Mutations in a minibinder against an Alphaproteobacteria transcriptional regulator

The surface covered by the binder was a mostly helical, arginine-rich face of a transcriptional regulator from Alphaproteobacteria. A small hydrophobic patch near the target's N-terminus lay at one end, and a loop with a valine between acidic residues lay at the other. The 72-residue minibinder met this face with its second and third helices and the loop that followed them. All structures and outcomes described here were computed by a predictive model, and none was tested experimentally.

Target sequence: MADPLGFLIADISRLMRRRFDERARVLGVTRPQWRLMLALSRNEGANQGTLAELIDVEPITLCRMVDRLQESGLVERRADPADRRAWRIYLTDEARPLLDELRAVGADLFEIAMAGLNPAERDALSASLERVRDNLDQRTPSPQKAQANG

Starting binder sequence: GFDALKKAQRKVEKLIDKDAKAAKKAKNDAEMLYDDMYKAGELTEEEYNRFYDILDWLSDGFGLEKAKEALQ

In silico complex, binder last:
């Protein structure tokens, strides 16, 4: 029998994406769009290959997603000075108010999801989930590294 | 339209059993098709939500049975 906690984590992740996506569509933003915009907000100036890896899509799909955001005036491509075949991707000034609204959606959903948890419970949950994430991110088992990030 | 969408859905289902890379490509192609259809006003909110529910179930592995049921 599969571990109920594993199913719960998967369900929570899916529900949060669904609720975020519903609210983003009220803002006129589809899931491919907000996934790329949020990735760019943390990695502005990244090349397309890096972005494709960050959001786990094929390079050609990433290129199509960038094309669409560029057509909407939300991103622009600039030539990579280190590699003439690569593009660095930047959010435009027009994208910033929309990005702020998307961030506000995320903050509101977080508060809805955490309703009924006091600050200590929220801290404990966060700490536990960070440890789980770090365990899954590690390729070399090292007790000292896991202890240091606690 | 609808025929192309159903064909894409079946292709993704078949590829889940064979090749993770091919399944990723099929998933990406379906996402872009649905994005195009949504922006063209060809999908209701319910159809858009159902697509992403199915896609999310397929992606996490825990929801494979639910995804198969939804495709029926």
């Amino acid at each position: 029998m599969a571990d109920p906690l594993g199913f719960l984590i998967a369900d929570i992740s899916r529900l949060m994406r669904r609720r975020f996506d519903e609210r983003a569509r009220v803002l006129g933003v589809t899931r491919p769009q907000w996934r790329l915009m949020l990735a760019l907000s943390r990695n502005e100036g990244a090349n397309q290959g890096t972005l494709a890896e960050l959001i786990d899509v094929e390079p050609i799909t990433l290129c199509r997603m960038v094309d669409r955001l560029q057509e909407s005036g939300l991103v622009e491509r600039r030539a990579d000075p280190a590699d003439r075949r690569a593009w660095r991707i930047y959010l435009t000034d027009e994208a910033r108010p929309l990005l702020d609204e998307l961030r506000a959606v995320g903050a509101d959903l977080f508060e809805i999801a955490m309703a009924g948890l006091n600050p200590a419970e929220r801290d404990a949950l966060s700490a536990s989930l960070e440890r789980v994430r770090d365990n899954l991110d590690q390729r070399t088992p090292s007790p000292q590294k896991a202890q240091a990030n606690g | 339209g609808f025929d192309a969408l159903k064909k894409a859905q079946r292709k993704v289902e078949k590829l889940i059993d064979k090749d993770a890379k091919a399944a990723k490509k099929a998933k990406n192609d379906a996402e872009m098709l649905y994005d195009d259809m949504y922006k063209a006003g060809e999908l209701t909110e319910e159809e858009y939500n159902r697509f992403y529910d199915i896609l999310d179930w397929l992606s996490d592995g825990f929801g494979l049975e639910k995804a198969k049921e939804a495709l029926q």

Each trial mutated the current lead, meaning the best binder up to that point, and was judged against it.

Trial 1. D36T+Y48F+D56N changed three interface residues of the starting design. Binder Asp36 had formed a salt bridge with target Arg68, and binder Tyr48 had rested on target Arg25 while hydrogen bonding to the backbone of Arg31. Binder Asp56 had lain against target Arg14 and paired with Arg17 and Arg31. The combination was predicted to destabilize the complex severely and was discarded. The variant could not be placed reliably on the target. Removing negative charges opposite so many arginines was a plausible cause, although the effects of the mutations could not be separated.

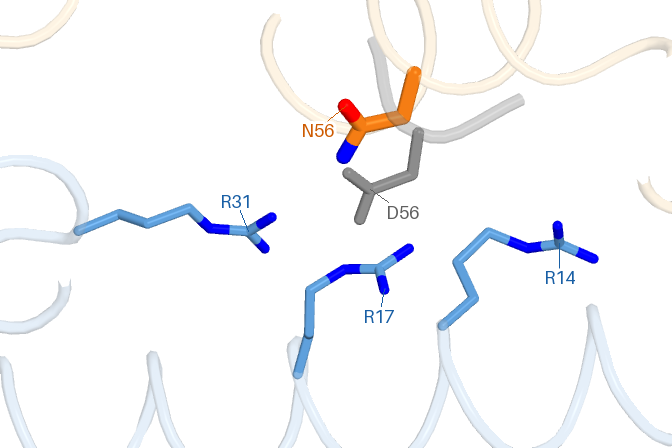
D56N, with the variant overlaid on the earlier design's pose, showing the old side chain in gray, the new one in orange, and target Arg14, Arg17 and Arg31 in blue. Each close-up shows one of several predicted models, with close polar atoms joined by dashes; only those that persist from model to model count as bonds in the text.

Trial 2. F62Y added a hydroxyl to a binder loop residue whose ring had rested on target Phe7 and Ala10. The variant was predicted to bind better and became the current lead. Tyr62 kept those contacts and also reached target Gly6, which suggested that the longer side chain covered the hydrophobic patch more fully.

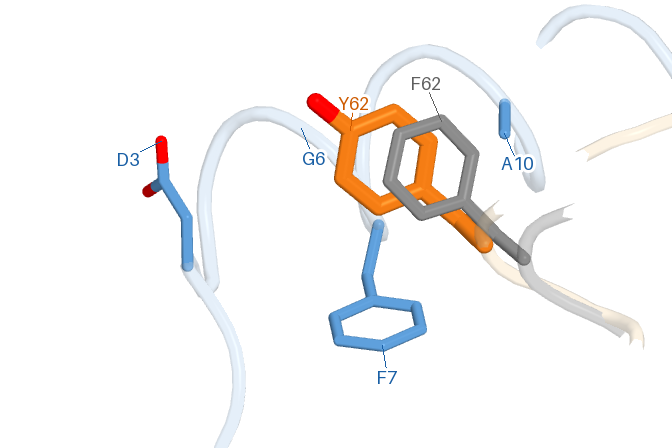
F62Y beside target Asp3, Gly6, Phe7 and Ala10.

Trial 3. N28H replaced an asparagine in binder helix 2 that had touched target Val57 and Thr61 and hydrogen bonded to the backbone of Glu58. This mutation was expected to reduce affinity and was not kept. His28 retained only the contact with target Val57, which binder Lys24 no longer touched, while binder Asp60 gained a contact with target Ala10. The rigid imidazole probably could not reproduce the hydrogen-bond geometry of the amide.

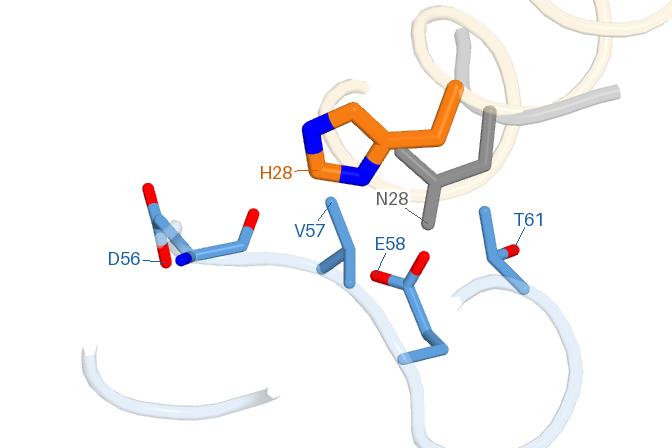
N28H with target Asp56, Val57, Glu58 and Thr61.

Trial 4. Y48S shortened the residue in binder helix 3 that had lain on target Arg25 and hydrogen bonded to the backbone of Arg31. The change was predicted to stabilize the complex and was carried forward. Ser48 still touched target Arg25 but lost the hydrogen bond. Binder Glu31 gave up a salt bridge with target Arg35 and replaced binder Asp35 against target Pro32, and binder Tyr62 reached target Ala2. These contacts did not clearly explain the gain, though a smaller side chain may have let the helices settle more comfortably.

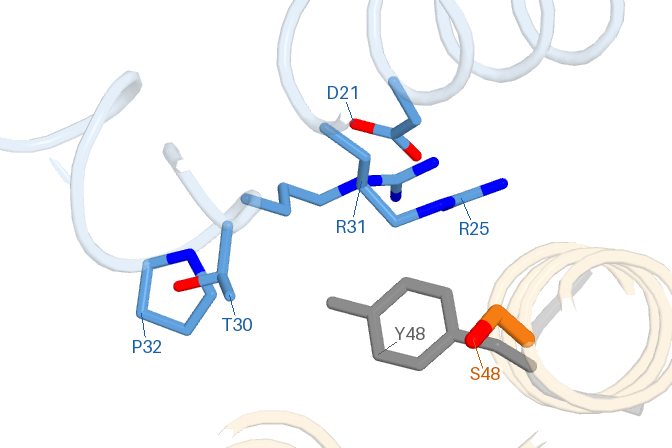
Y48S among target Asp21, Arg25, Thr30, Arg31 and Pro32.

Trial 5. D53Q neutralized an aspartate in binder helix 3 that had formed salt bridges with target Arg14 and Arg18. The variant was predicted to bind worse, so Asp53 stayed. Gln53 made no lasting contact, and binder Asn49 lost its interactions with target Arg18 and Glu22. Binder Asp60 picked up salt bridges with target Arg14 and Arg17, but these apparently did not make up for the missing charge.

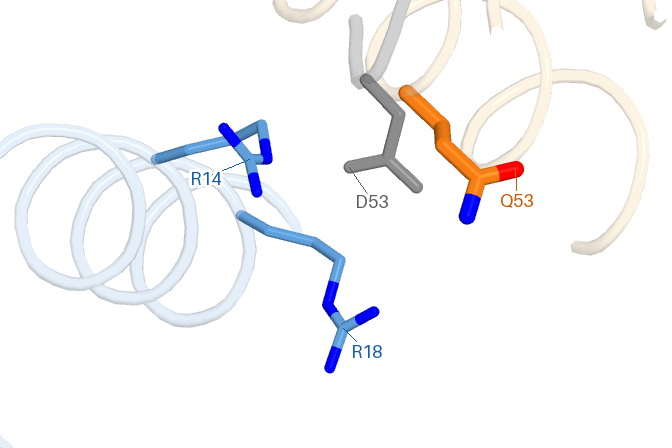
D53Q opposite target Arg14 and Arg18.

Trial 6. Y38F+K39D+Y52W altered both interface helices. In helix 2, binder Tyr38 had contacted target Arg25 and Thr30, and binder Lys39 had hydrogen bonded to target Gln33. In helix 3, binder Tyr52 had leaned on target Arg31. Together the mutations were expected to enhance affinity, and all three entered the current lead. Phe38 added a contact with target Gly28, Asp39 formed a salt bridge with target Arg68, and Trp52 spanned target Arg31 and Pro32. Binder Met32 and Asp35 also came against that proline, although Met32 left target Arg68. Better charge matching and broader nonpolar packing may both have contributed, but no single mutation could be credited.

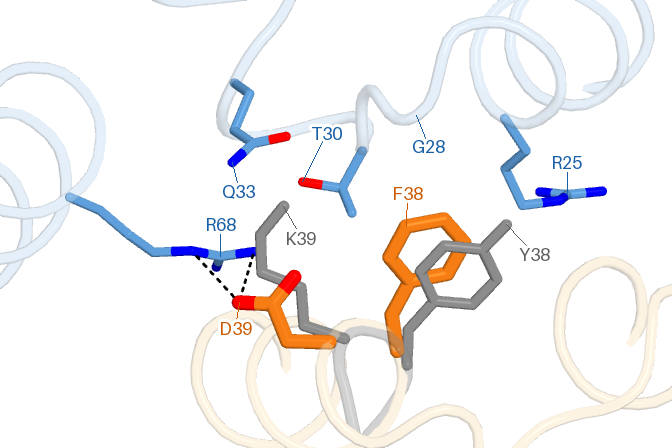
Y38F+K39D with target Arg25, Gly28, Thr30, Gln33 and Arg68.

Trial 7. E13L+N28Q combined a mutation in binder helix 1, where Glu13 had no persistent target contact, with one at Asn28, which had touched target Val57 and Thr61 and bonded to the Glu58 backbone. The pair was predicted to be helpful and was retained. Gln28 preserved the asparagine's interactions, packed against target Glu58 and added a hydrogen bond to Thr61, while binder Lys24 lost its contacts with target Val57 and Glu58. Leu13 did not engage the target. The longer reach of the amide was therefore the likelier explanation, though it was not tested alone.

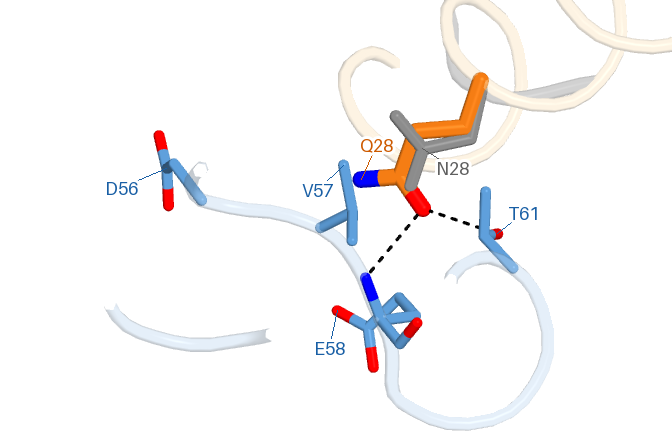
N28Q beside target Asp56, Val57, Glu58 and Thr61.

Trial 8. D56E lengthened the acid in binder helix 3 that had rested on target Arg14 and paired with Arg17 and Arg31. It was predicted to be harmful, and the current lead stood. Binder Glu56 kept the same interactions and also packed against target Arg17, so the contacts did not account for the result. The more flexible side chain may have been costlier to hold in place.

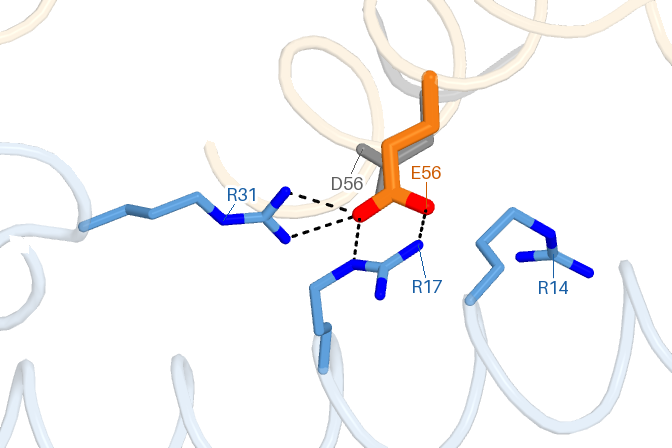
D56E among target Arg14, Arg17 and Arg31.

Trial 9. Q28D+W52Y replaced binder Gln28, which had touched target Val57, Glu58 and Thr61 and hydrogen bonded to the Glu58 backbone and Thr61, and binder Trp52, which had covered target Arg31 and Pro32. Lower affinity was expected, and the variant was dropped. Asp28 kept the hydrogen bonds but no longer packed against target Glu58, and Tyr52 did not reach target Pro32. Binder Lys24 regained its contacts with target Val57 and Glu58. Reduced packing at either mutated site, or an acid placed near target Glu58, could have been responsible.

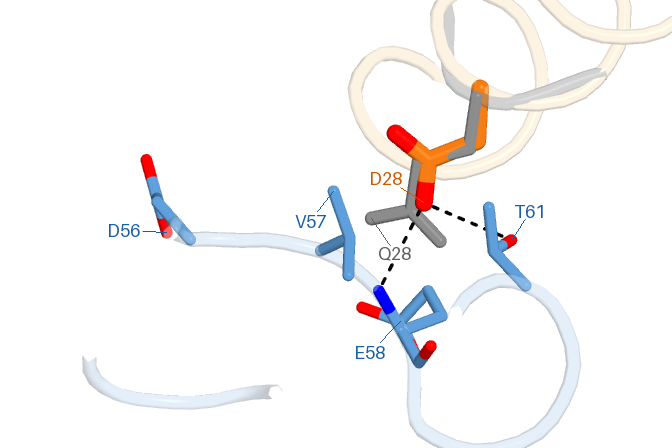
Q28D with target Asp56, Val57, Glu58 and Thr61.

Trial 10. E45D shortened a glutamate in binder helix 3 that had formed a salt bridge with target Arg25 while lying near the like charge of target Glu22. The mutation was predicted to be harmless but offered no clear gain, so Glu45 remained. Asp45 had the same favorable and unfavorable neighbors, suggesting that either acid could serve here.

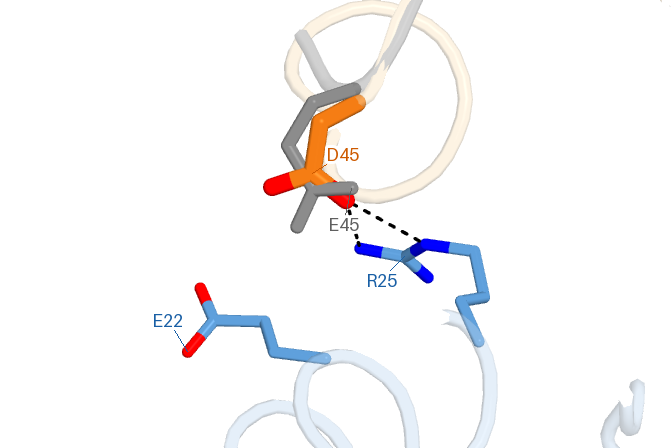
E45D near target Glu22 and Arg25.

Trial 11. W52Q exchanged the binder indole that had lain across target Arg31 and Pro32 for a polar amide. The variant was predicted to bind far worse and was rejected. Gln52 only grazed target Asp21, Arg25 and Arg31. Binder Glu45 also lost its salt bridge with target Arg25, and binder Gln28 its packing against target Glu58. The broad ring probably supported the surrounding interface as well as burying the arginine and proline beneath it.

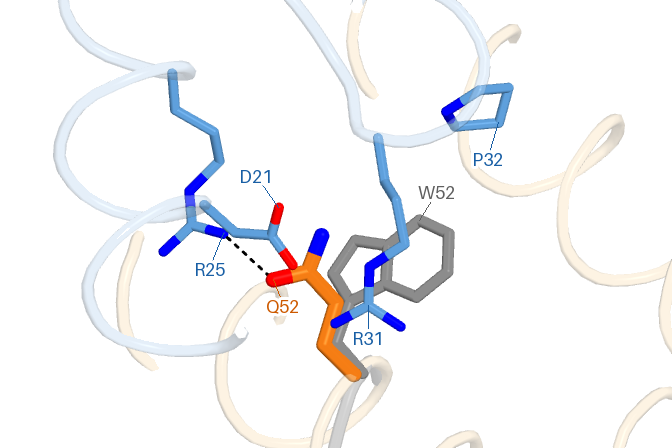
W52Q with target Asp21, Arg25, Arg31 and Pro32.

Trial 12. M32Y put an aromatic ring in binder helix 2, where methionine had nestled among target Pro32, Thr61, Arg64 and Met65. This was predicted to destabilize the complex, and Met32 was kept. Tyr32 touched only target Arg64, which lost its salt bridge with binder Asp36, and binder Lys25 separated from target Glu58. A rigid ring seemed unable to follow a recess that the flexible methionine had filled.

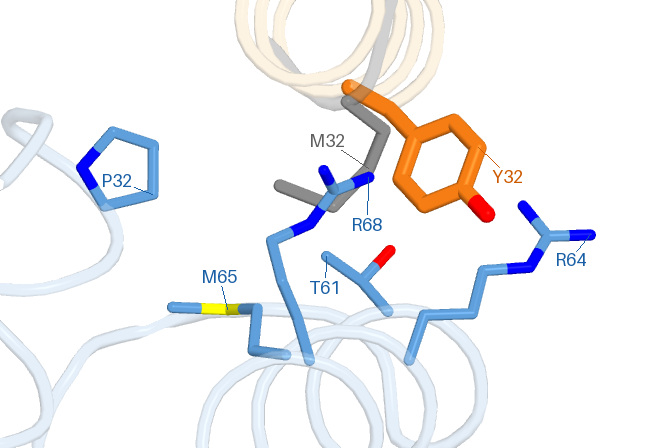
M32Y beside target Pro32, Thr61, Arg64, Met65 and Arg68.

Trial 13. W52Y+D53Y+D56V changed a cluster in binder helix 3. Trp52 had covered target Arg31 and Pro32, and Asp53 had paired with target Arg14 and Arg18. Binder Asp56 had touched target Arg14 and paired with Arg17 and Arg31. The set was expected to reduce affinity sharply and was not adopted. No dependable bound arrangement emerged, so new contacts could not be assigned. As in trial 1, stripping acids from opposite the arginines was a likely factor, here possibly compounded by the smaller ring at position 52.

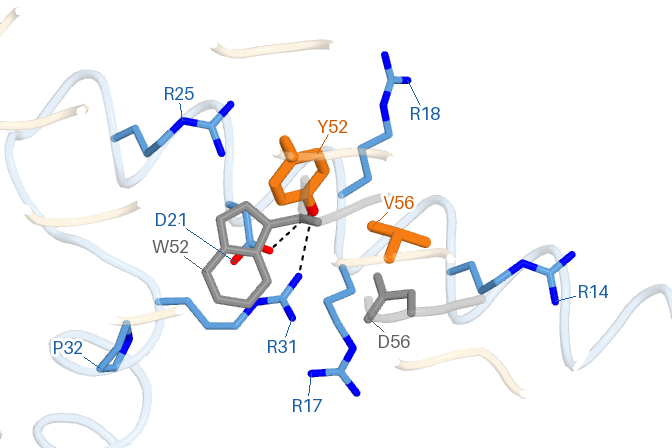
W52Y+D56V with target Arg14, Arg17, Arg18, Asp21, Arg25, Arg31 and Pro32.

Trial 14. G1S changed the binder's N-terminal residue, which had made no sustained contact with the target. Predicted binding was essentially unchanged, and the current lead kept its glycine. Ser1 likewise stayed clear of the interface, which probably explained the neutral result, although binder Gln28 lost its packing against target Glu58.

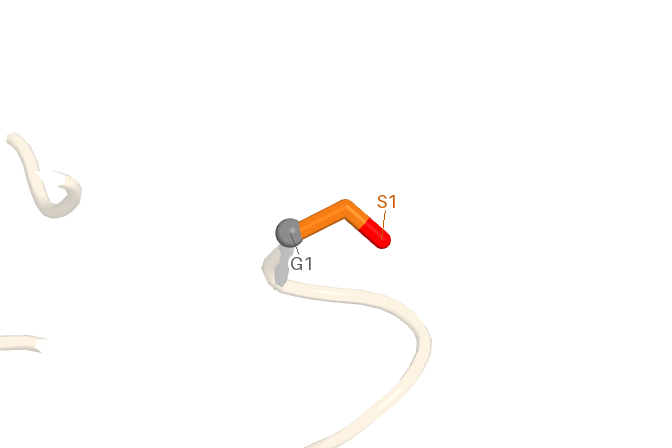
G1S, with no target residue near enough to be drawn.

Trial 15. M32E introduced a charge at the binder position that had contacted target Pro32, Thr61, Arg64 and Met65. The mutation was predicted to be harmful and was set aside. Glu32 formed a salt bridge with target Arg64 but lost the methionine's packing, and binder Asp36 lost its own bridge to that arginine. The binder thus appeared to surrender nonpolar contact merely to exchange one ion pair for another.

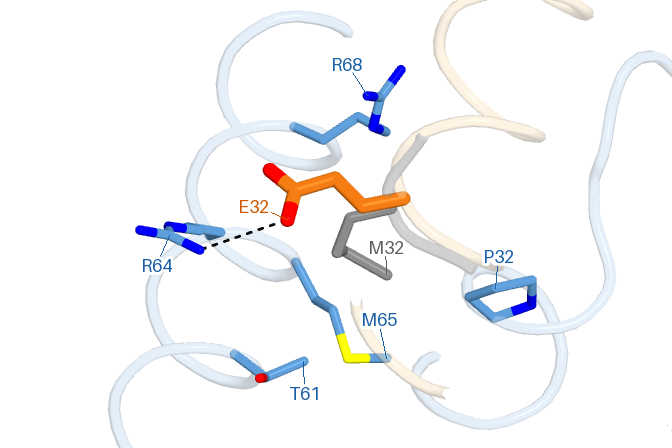
M32E with target Pro32, Thr61, Arg64, Met65 and Arg68.

Trial 16. M32L+W52Y altered binder residues that had shared target Pro32. Met32 had also touched target Thr61, Arg64 and Met65, and Trp52 had lain on target Arg31. Worse binding was predicted, leaving the current lead in place. Leu32 reached only target Thr61 and Arg64, and Tyr52 only target Arg31. Binder Glu31 moved against the proline, but apparently did not compensate for the shorter reach of the new side chains. Their individual shares were unresolved.

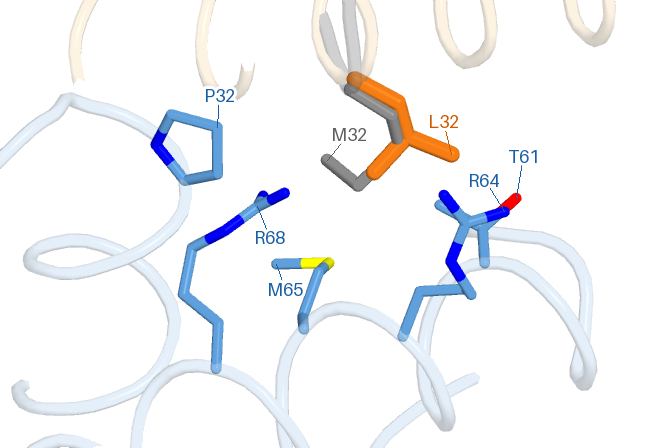
M32L near target Pro32, Thr61, Arg64, Met65 and Arg68.

Trial 17. Q28V+W52Y replaced the binder glutamine that had packed along target Val57, Glu58 and Thr61, with hydrogen bonds to the Glu58 backbone and Thr61, and the tryptophan over target Arg31 and Pro32. The pair was predicted to destabilize the complex greatly and was discarded. Val28 touched target Val57 and Thr61 without hydrogen bonding, and Tyr52 contacted target Asp21 and Arg31 but not Pro32. Binder Glu45 lost its salt bridge with target Arg25. Since trial 9 shared W52Y and fared less badly, the missing hydrogen bonds at position 28 plausibly mattered, as might valine's poor fit to a helix.

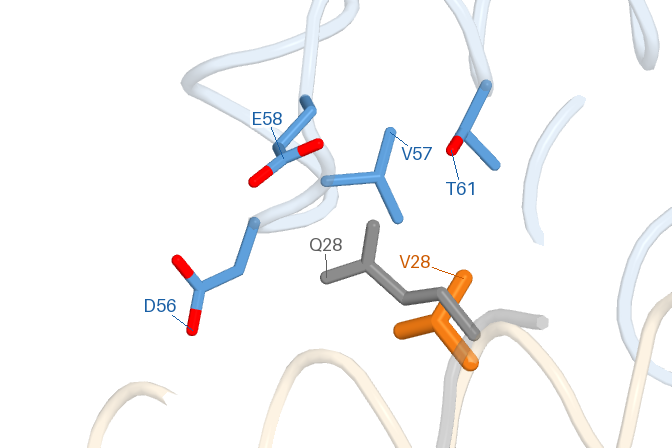
Q28V beside target Asp56, Val57, Glu58 and Thr61.

Trial 18. Q28D+M32L+W52Y merged the mutations of trials 9 and 16. In the binder, Gln28 had engaged target Val57, Glu58 and Thr61, Met32 had sat among target Pro32, Thr61, Arg64 and Met65, and Trp52 had covered target Arg31 and Pro32. The variant was predicted to bind much worse and was not kept. Asp28 held its hydrogen bonds but lost packing against target Glu58, Leu32 missed target Met65, and neither Leu32 nor Tyr52 reached target Pro32. The drop exceeded that of either pair, suggesting that the penalties accumulated even though binder Lys24 again met target Val57 and Glu58.

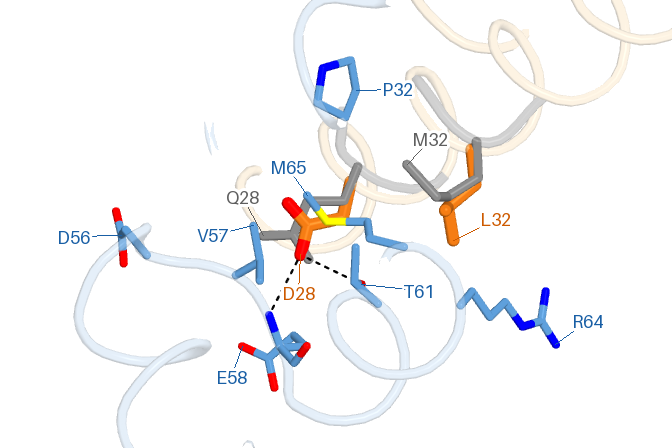
Q28D+M32L with target Pro32, Asp56, Val57, Glu58, Thr61, Arg64 and Met65.

The best design overall was the lead from trial 7, which carried E13L+N28Q+Y38F+K39D+Y48S+Y52W+F62Y. It was predicted to bind far better than the starting design, and its interface was modelled with confidence.

Final binder sequence: GFDALKKAQRKVLKLIDKDAKAAKKAKQDAEMLYDDMFDAGELTEEESNRFWDILDWLSDGYGLEKAKEALQ

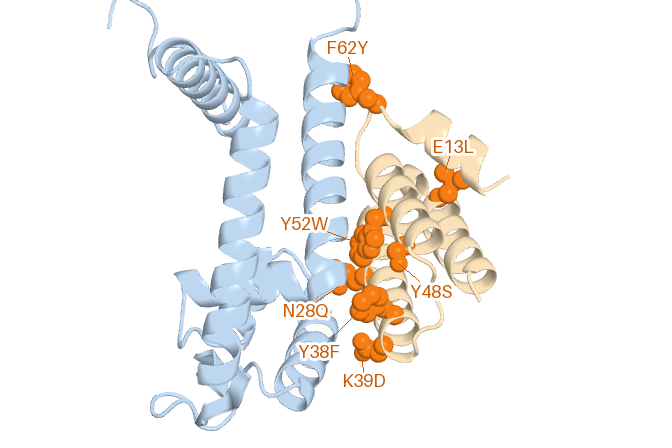
The whole final complex, with the target in pale blue, the binder in pale orange, and the side chains that differ from the start as orange spheres.

The predictions favored a binder that met the target's arginines with acids. Binder Asp53 and Asp56 served the cluster of target Arg14, Arg17, Arg18 and Arg31, while binder Asp35, Asp36 and Asp39 served target Arg64 and Arg68. Aspartate was preferred to glutamate at binder position 56, whereas either suited position 45, opposite target Arg25.

Alongside these charges, the predictions favored a broad tryptophan at binder position 52 and a flexible methionine at 32, both reaching target Pro32. They also favored a hydrogen-bonding amide at binder position 28, glutamine in the best design, along with a small serine at 48 and a tyrosine at 62 over the hydrophobic patch. Binder Phe38 and Asp39 were supported only as part of a combination. The changes to avoid were neutralizing the acids at 53 and 56, shrinking the ring at 52, placing tyrosine or glutamate at 32, and giving up the hydrogen bonds at 28.